# Mutating a helical minibinder against NifU

An arginine on a loop near the N terminus marks one end of this site on the nitrogen fixation protein NifU from Lactobacillales. Beside it runs a mostly helical strip of leucines, methionine and tyrosines, which leads to a cluster of acidic side chains.

Target sequence: MRSKRLEMLYKTLIKEHSNNPSNKKSLADATGEIELFNPSCGDLIVVQFKLDGDILTEVCFEGQGCAISMASASMMSELMQGKTLNEVNNLIETFYQLVQGNEDIDTESLKDAVYLEGVSKFPTRIRCATLSWHALEQGLEEYE

Starting binder, 92 residues: NRRRRRRRRRYRRYLRRAIEVVESKFDELEEAMEELGLSEEEREESKEELFNIFYQIFNAAEDDAELLEAAAEEMIEAFEEFMRRFLRRYAQ

Computed backbone of the complex, before any changes:
């Protein structure tokens, strides 16, 4: 269970991801690409991905934004590598429930992204946390 | 730089491990306090004591990957000592 007492530890990991994001790069020959902008915070994110059949073999991103949006993109990109599309959709739904404050979820499946749970107390931060996940979701929906 | 990225990934891995150790040990304490029927005040005092022990170990590691790796093991050892004192205090 995520404790308010341990928030300092969670913030340290979030800051680590924000300052040293995983998979922040461009993909050559990406299967798809989607750009989303959050006007509330000025976050801009471009998510690129590669599919091999129903396997999401690579997920990368570029962009600029607040610490939450950058950390969330880093965490999402680590999590989604090598996942099937069904697994990806389930993980996205689980993450949306987490940041909306639902406590009855499988937190172990989210790995580092579970530590963003605290954003549920701040509606504007929920938009920052979900931006990259929305981008991946929309990109996959547009790919056929 | 590939070497710098590898060092940051090592640091993140050890940071993740330290967090998991802390959470796991608080879960163990919660179970023990439930089994012993501690009051809310006693539970809060015990959790605060354990947190302060872990915080000192974590803070001493700063941003150093090697110290952070050692911190997880130090936290496990410190928890064992804490639990021996805790059980001596409440398990009678």
């Amino acid at each position: 269970m995520r404790s308010k007492r341990l928030e300092m530890l969670y913030k340290t990991l979030i800051k680590e991801h924000s300052n040293n994001p995983s998979n922040k790069k461009s993909l050559a020959d990406a299967t798809g690409e989607i750009e989303l902008f959050n006007p509330s915070c000025g976050d801009l994110i471009v998510v690129q991905f590669k599919l091999d059949g129903d396997i999401l073999t690579e997920v990368c991103f570029e962009g600029q934004g607040c610490a939450i949006s950058m950390a969330s993109a880093s965490m999402m990109s680590e999590l989604m590598q090598g996942k099937t599309l069904n697994e990806v959709n389930n993980l996205i739904e689980t993450f949306y429930q987490l940041v909306q404050g639902n406590e009855d979820i499988d937190t172990e499946s989210l790995k580092d992204a579970v530590y963003l749970e605290g954003v549920s107390k701040f509606p504007t931060r929920i938009r920052c946390a979900t931006l990259s996940w929305h981008a991946l979701e929309q990109g996959l929906e547009e790919y056929e | 730089n590939r070497r710098r990225r590898r060092r940051r990934r090592r640091y993140r891995r050890y940071l993740r491990r330290a967090i998991e150790v802390v959470e796991s040990k608080f879960d163990e304490l919660e179970e023990a306090m439930e089994e012993l029927g501690l009051s809310e005040e006693e539970r809060e005092e015990s959790k605060e004591e354990l947190f302060n022990i872990f915080y000192q170990i974590f803070n001493a590691a700063e941003d150093d990957a090697e110290l952070l790796e050692a911190a997880a093991e130090e936290m496990i050892e410190a928890f064992e000592e804490f639990m021996r004192r805790f059980l001596r205090r409440y398990a009678q």

Binder helix 1 follows the strip and reaches the target's acidic E16, E78 and D112, while helix 2 meets target R5, M8 and their neighbours. All structures and binding changes here are computed predictions, not laboratory measurements. Each design is made from the running best, initially the starting binder.

## Design 1: R8→D, R12→W, I19→V

These helix 1 mutations are predicted to destabilize the complex severely. Originally, binder R8 and R12 pair with target E16, R12 also reaches target E78, and binder I19 sits among target L9, Y10, L13 and Y115. The variant cannot be placed reliably, so its contacts are unknown. Trading two cations for an acid and an aromatic ring plausibly suits the acidic cluster poorly.

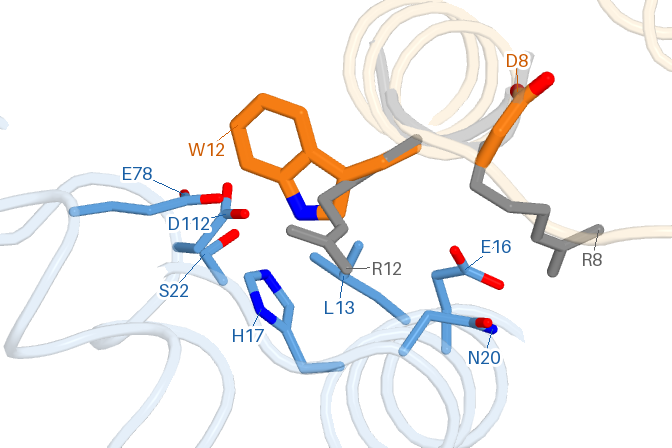
R12→W and R8→D overlaid on the earlier pose, with old side chains gray, new ones orange and target residues, including E16 and E78, blue. Throughout, dashed lines are the polar contacts of just the one model drawn; the description keeps to bonds found in a majority of the models.

## Design 2: I19→P, F58→Y

This pair is expected to hurt badly. Binder F58, on helix 2, had rested against target M8, L9 and T12, but no dependable pose emerges to compare. Proline lacks the backbone NH that a helix relies on and may distort helix 1, though the tyrosine's share cannot be separated.

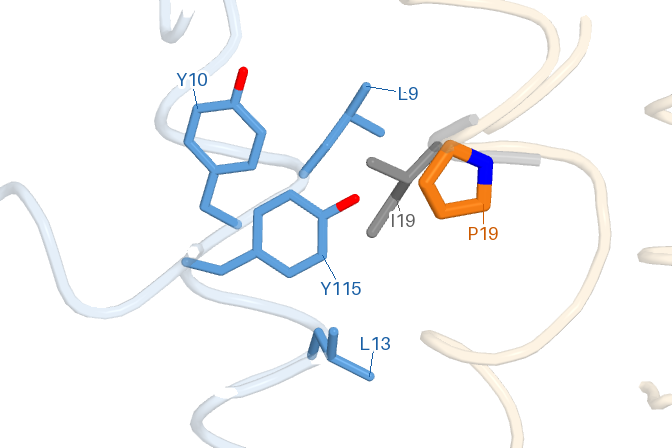
I19→P overlaid on the earlier pose, beside target L9, Y10, L13 and Y115.

## Design 3: F51→L, F58→M

Replacing these helix 2 phenylalanines is predicted to destabilize the complex greatly. Binder L51 keeps target R5 but loses L6, and binder M58 keeps target L9 but loses M8 and T12. Elsewhere, binder Y55 gains contacts, while binder R12 loses its salt bridge to target E16. Thinner coverage of the strip may be the cost, with neither mutation isolated.

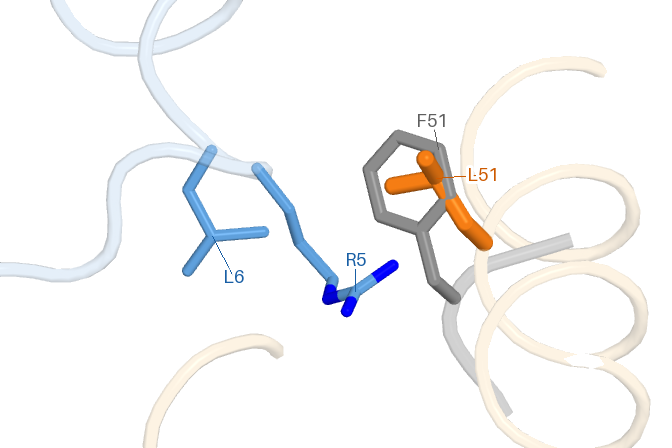
F51→L beside target R5 and L6.

## Design 4: E20→R, L87→Y

Together these mutations are expected to help, and both are carried forward. Binder E20, on helix 1, only grazed target Y115, and its replacement makes no lasting contact. Binder position 87, on helix 3, engages the target neither before nor after. The contacts do not explain the gain.

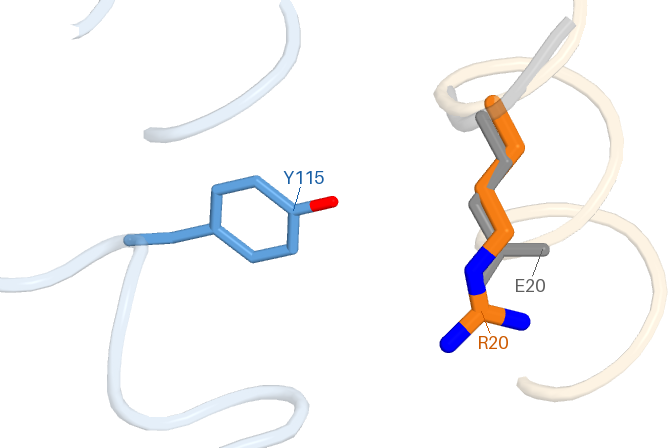
E20→R near target Y115.

## Design 5: R4→Y, K47→A, F51→Q

This set is predicted to stabilize the complex and becomes the running best. On helix 2, binder K47 held a positive charge near target R5; alanine touches that arginine without the likely repulsion. Binder Q51 gives up target L6 but hydrogen-bonds to the side chain and backbone of target R5. On helix 1, binder Y4 adds a hydrogen bond to target N20.

Binder Y55 also gains a bond to the target R5 backbone, although binder E48 loses its salt bridge to that residue. Better surroundings for the arginine probably contribute, but the credit belongs to the set.

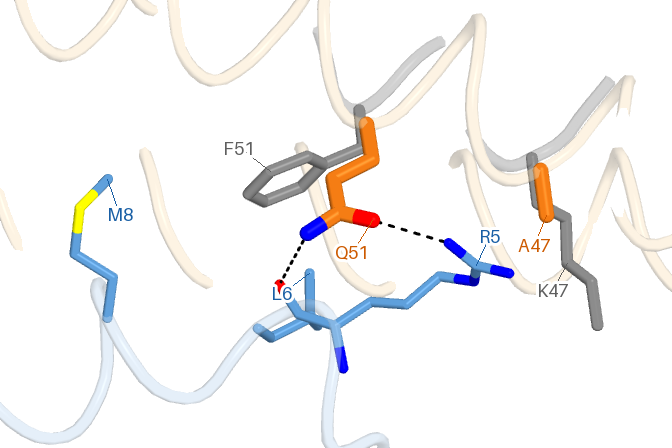
F51→Q and K47→A with target R5, L6 and M8.

## Design 6: R12→S, I19→H

These mutations are expected to hurt severely relative to design 5. The model finds no trustworthy placement. Serine seems too short to replace binder R12's links to target E16, H17, N20, S22 and E78, and histidine brings polarity where binder I19 met leucines and tyrosines.

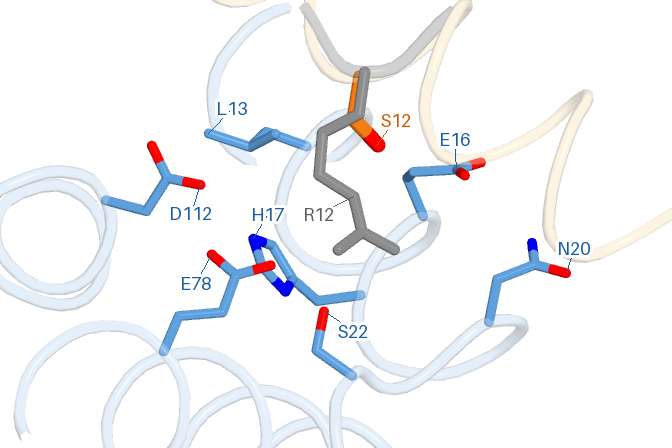
R12→S overlaid on the earlier pose, near target E16, H17, S22 and E78.

## Design 7: Y4→V, R12→W, E48→A

The combination is predicted to destabilize the complex sharply. Binder W12 lies against target E16, H17 and N20 and hydrogen-bonds to E16, but cannot form arginine's salt bridges. Binder R8 loses its bridge too, and binder V4 no longer reaches target N20. Binder position 48 still only brushes target R5. Lost charge pairing at the acidic cluster is a likely contributor.

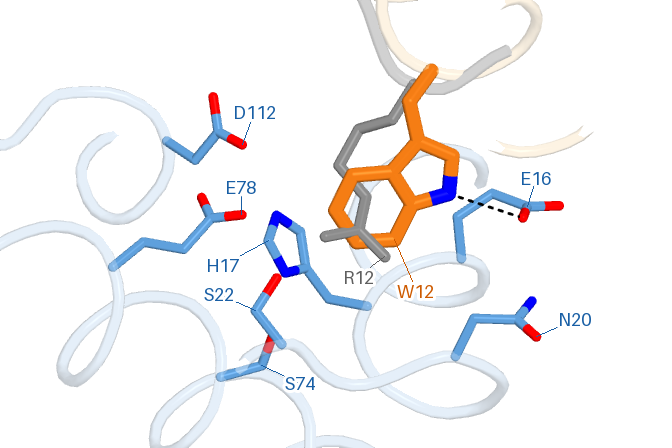
R12→W among target E16, H17, N20 and E78.

## Design 8: R12→Q, L15→I, E23→Q

This helix 1 trio is expected to hurt greatly, and it yields no reliable pose. The glutamines remove the charges that paired binder R12 with target E16 and E78, and binder E23 with target R2. Isoleucine, branched nearer the backbone, may also fit differently where binder L15 met target T12 and L13.

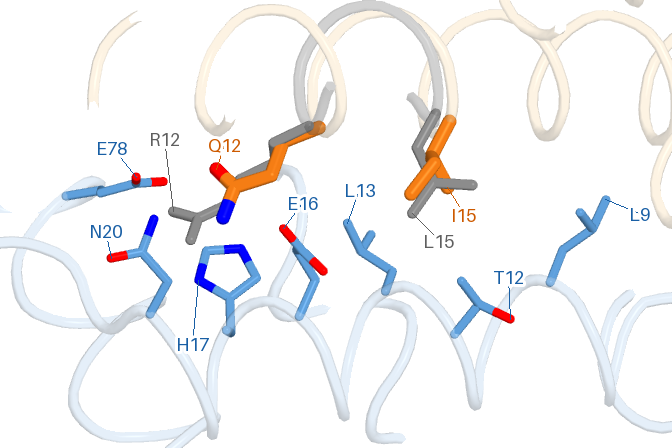
R12→Q and L15→I with target T12, L13, E16 and E78.

## Design 9: Y4→W, E48→K

A large destabilization is predicted for this pair. Binder W4 touches target N20 but lacks the tyrosine's hydrogen bond. Binder K48 loses the glutamate's faint contact with target R5. These changes look small for such a drop, though reversing a charge near that arginine could be costly even without direct contact.

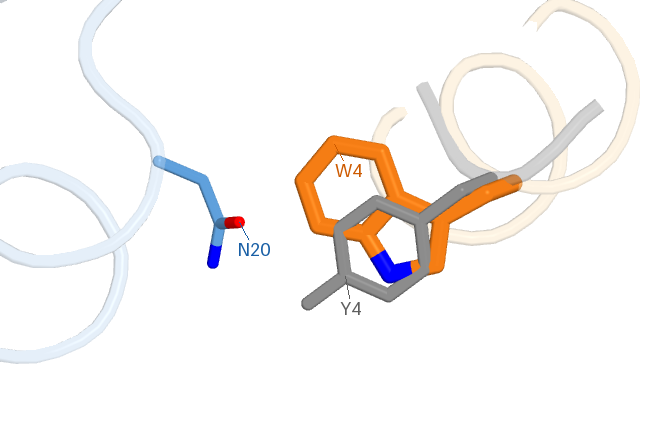
Y4→W beside target N20.

## Design 10: R8→Q, I19→V

These two mutations are expected to hurt substantially. Binder Q8 stays against target N20 but loses the salt bridge to target E16. Binder V19, a carbon smaller than isoleucine, keeps target L9, Y10 and Y115 but no longer reaches L13. The missing charge, the looser fit or both could be responsible.

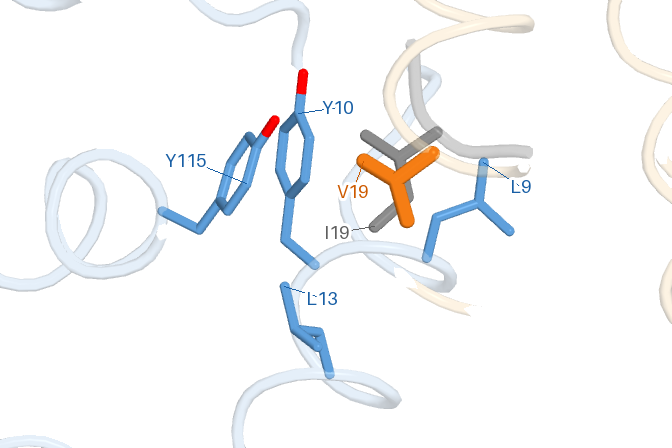
I19→V among target L9, Y10, L13 and Y115.

## Design 11: I19→V, V22→I, F26→Y

This helix 1 set is predicted to destabilize the complex markedly. Binder I22 retains target L6 and L9, and binder Y26 retains target R5 and L6. Binder V19, however, loses target L9 and L13, and binder R12 loses its bridge to target E16. Valine again appears to underfill its pocket, though it is never tested alone.

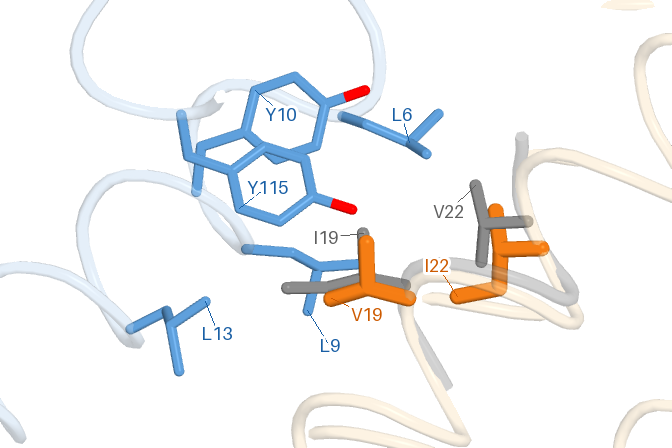
I19→V and V22→I with target L6, L9, Y10, L13 and Y115.

## Design 12: F26→D, N59→W

The pair is expected to hurt badly. Binder D26 and E30 gain salt bridges to target R5, while binder E44 loses its own and Q51 loses a hydrogen bond there. The ring that covered target R5 and L6 is gone, and binder W59 merely skims target M8, as asparagine did. The arginine seems to exchange partners at the price of nonpolar contact.

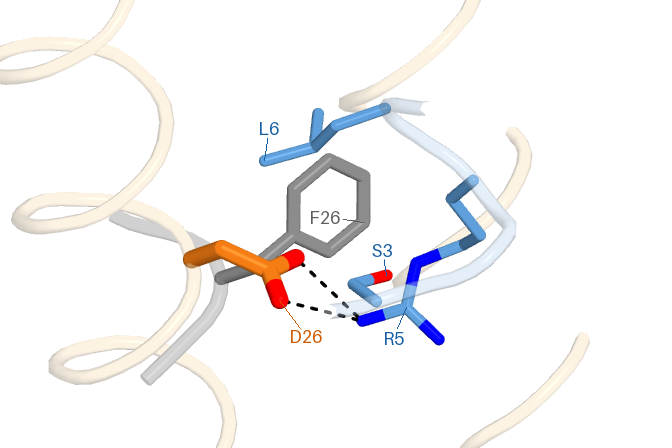
F26→D near target S3, R5 and L6.

## Design 13: R16→H, I19→F

These mutations are predicted to destabilize the complex severely, leaving the binder's placement uncertain. Histidine, shorter and mostly neutral, is unlikely to reproduce binder R16's salt bridges to target E78 and D112. Phenylalanine keeps binder position 19 hydrophobic but may be too bulky for its pocket.

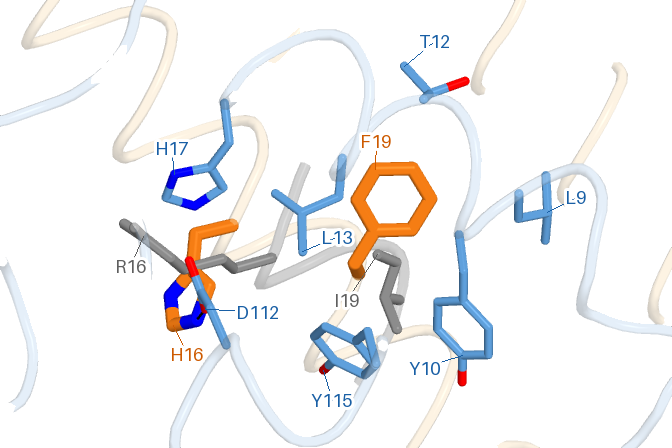
I19→F and R16→H with target L9, Y10, L13, D112 and Y115.

## Design 14: V22→A, E48→D

This pair is expected to help, replacing design 5 as the running best. Binder A22 keeps target L6 and lets go of L9. Binder D48 forms a salt bridge with target R5, which the longer glutamate hardly touched. A better-placed carboxylate is a reasonable explanation, although alanine's preference for helices may also count.

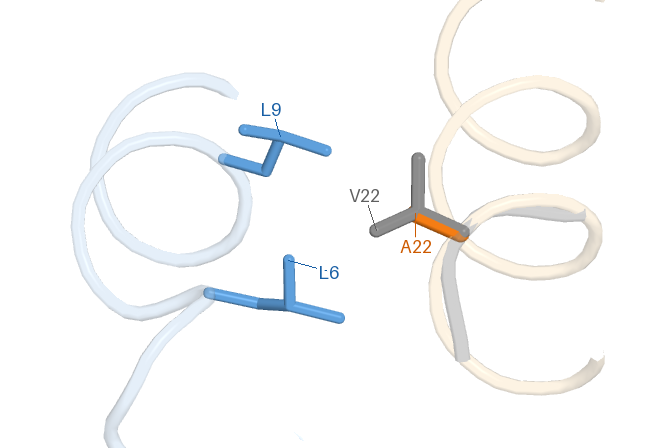
V22→A beside target L6 and L9.

## Design 15: R12→K, K25→L

Predicted stability is about unchanged, so design 14 remains the running best. Binder K12 keeps the salt bridge to target E78 and the hydrogen bond to target S22, and lies along target L13, E16 and H17. Arginine's other polar links disappear, suggesting that a long, positive side chain matters more than the full network. Binder position 25 has no persistent target contact either way.

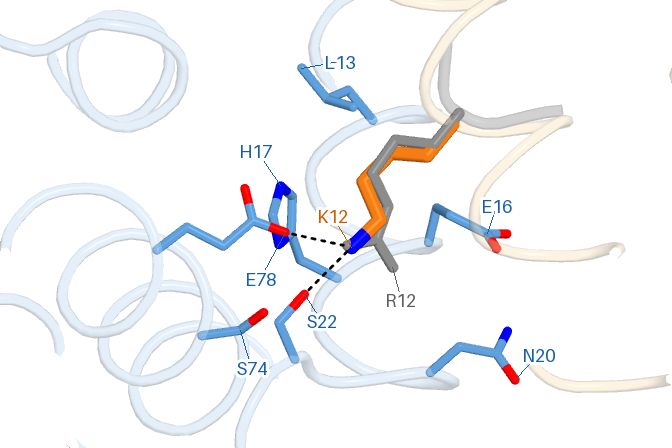
R12→K among target L13, E16, H17, S22 and E78.

## Design 16: D27→R, N59→E

These mutations are expected neither to help nor to hurt, and are not kept. Binder position 27, on helix 1, stays out of the interface. On helix 2, binder E59 settles against target M8 more fully than asparagine did, with no evident benefit.

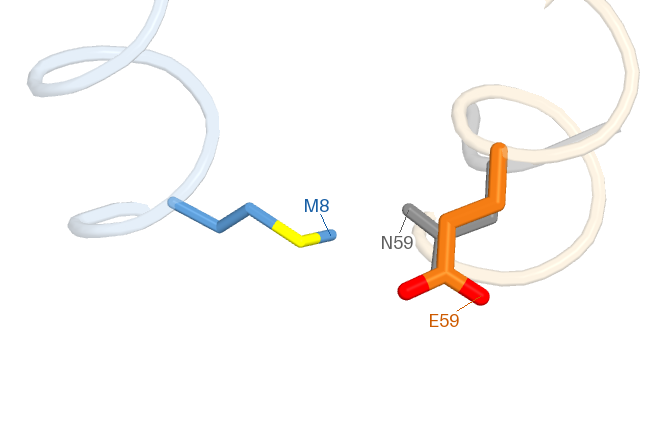
N59→E beside target M8.

## Design 17: A60→P, E81→R

This pair is predicted to leave stability much the same and is not carried forward. Neither binder position, on helices 2 and 3 respectively, holds a target contact before or after. Binder E62 gains a hydrogen bond to target T12 and a salt bridge to target K15, while binder Q51 loses its bond to the target R5 backbone. These shifts may offset each other.

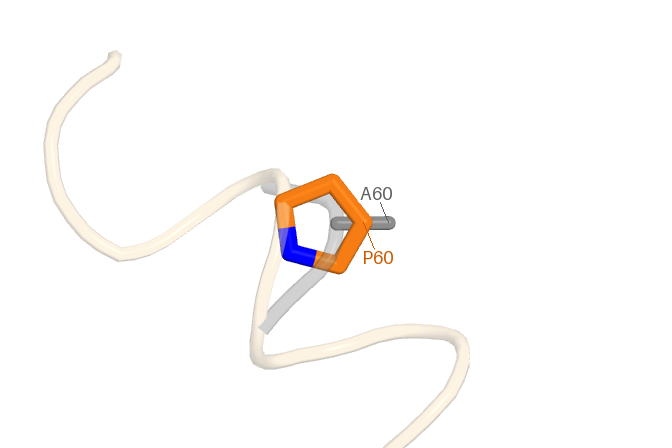
A60→P, with no target residue close enough to draw.

## The final design

Design 14 is the overall best and is predicted to form a far more stable complex than the starting binder. It carries R4→Y, E20→R, V22→A, K47→A, E48→D, F51→Q and L87→Y.

Final sequence: NRRYRRRRRRYRRYLRRAIRVAESKFDELEEAMEELGLSEEEREESADELQNIFYQIFNAAEDDAELLEAAAEEMIEAFEEFMRRFYRRYAQ

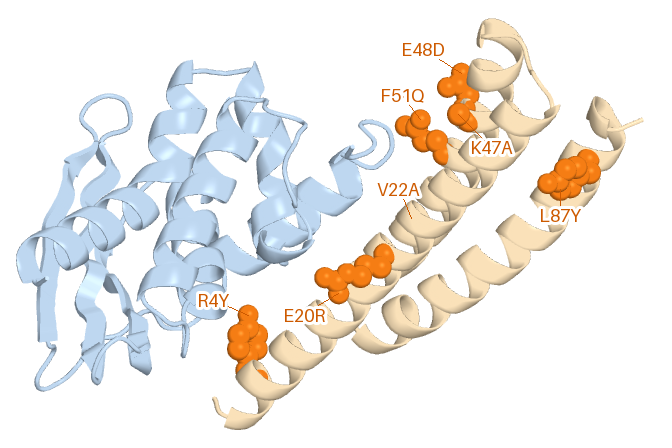
The whole final complex, with the target pale blue, the binder pale orange and the side chains that differ from the start as orange spheres.

## What this target wants from a binder

Every design changes several residues, so preferences at single positions are inferences. At the target's acidic E16, E78 and D112, the predictions favor long, positive side chains at binder positions 8, 12 and 16. Lysine appears to be a workable substitute for arginine at 12.

Along the target's hydrophobic strip, they favor keeping binder L15, I19, F26, Y55 and F58, while position 22 can be as small as alanine. At the edges, binder E23 supplies an acid for target R2, and binder Y4 a hydrogen bond for target N20. Around target R5, the favored arrangement is acids at binder positions 44 and 48, a hydrogen-bonding glutamine at 51 and a small, neutral residue at 47.

The predictions argue against removing the cations that face the acidic cluster, placing lysine near target R5, or giving up the rings at binder positions 26 and 58. They also discourage replacing binder I19: every design with valine, proline, histidine or phenylalanine there is expected to bind far less well.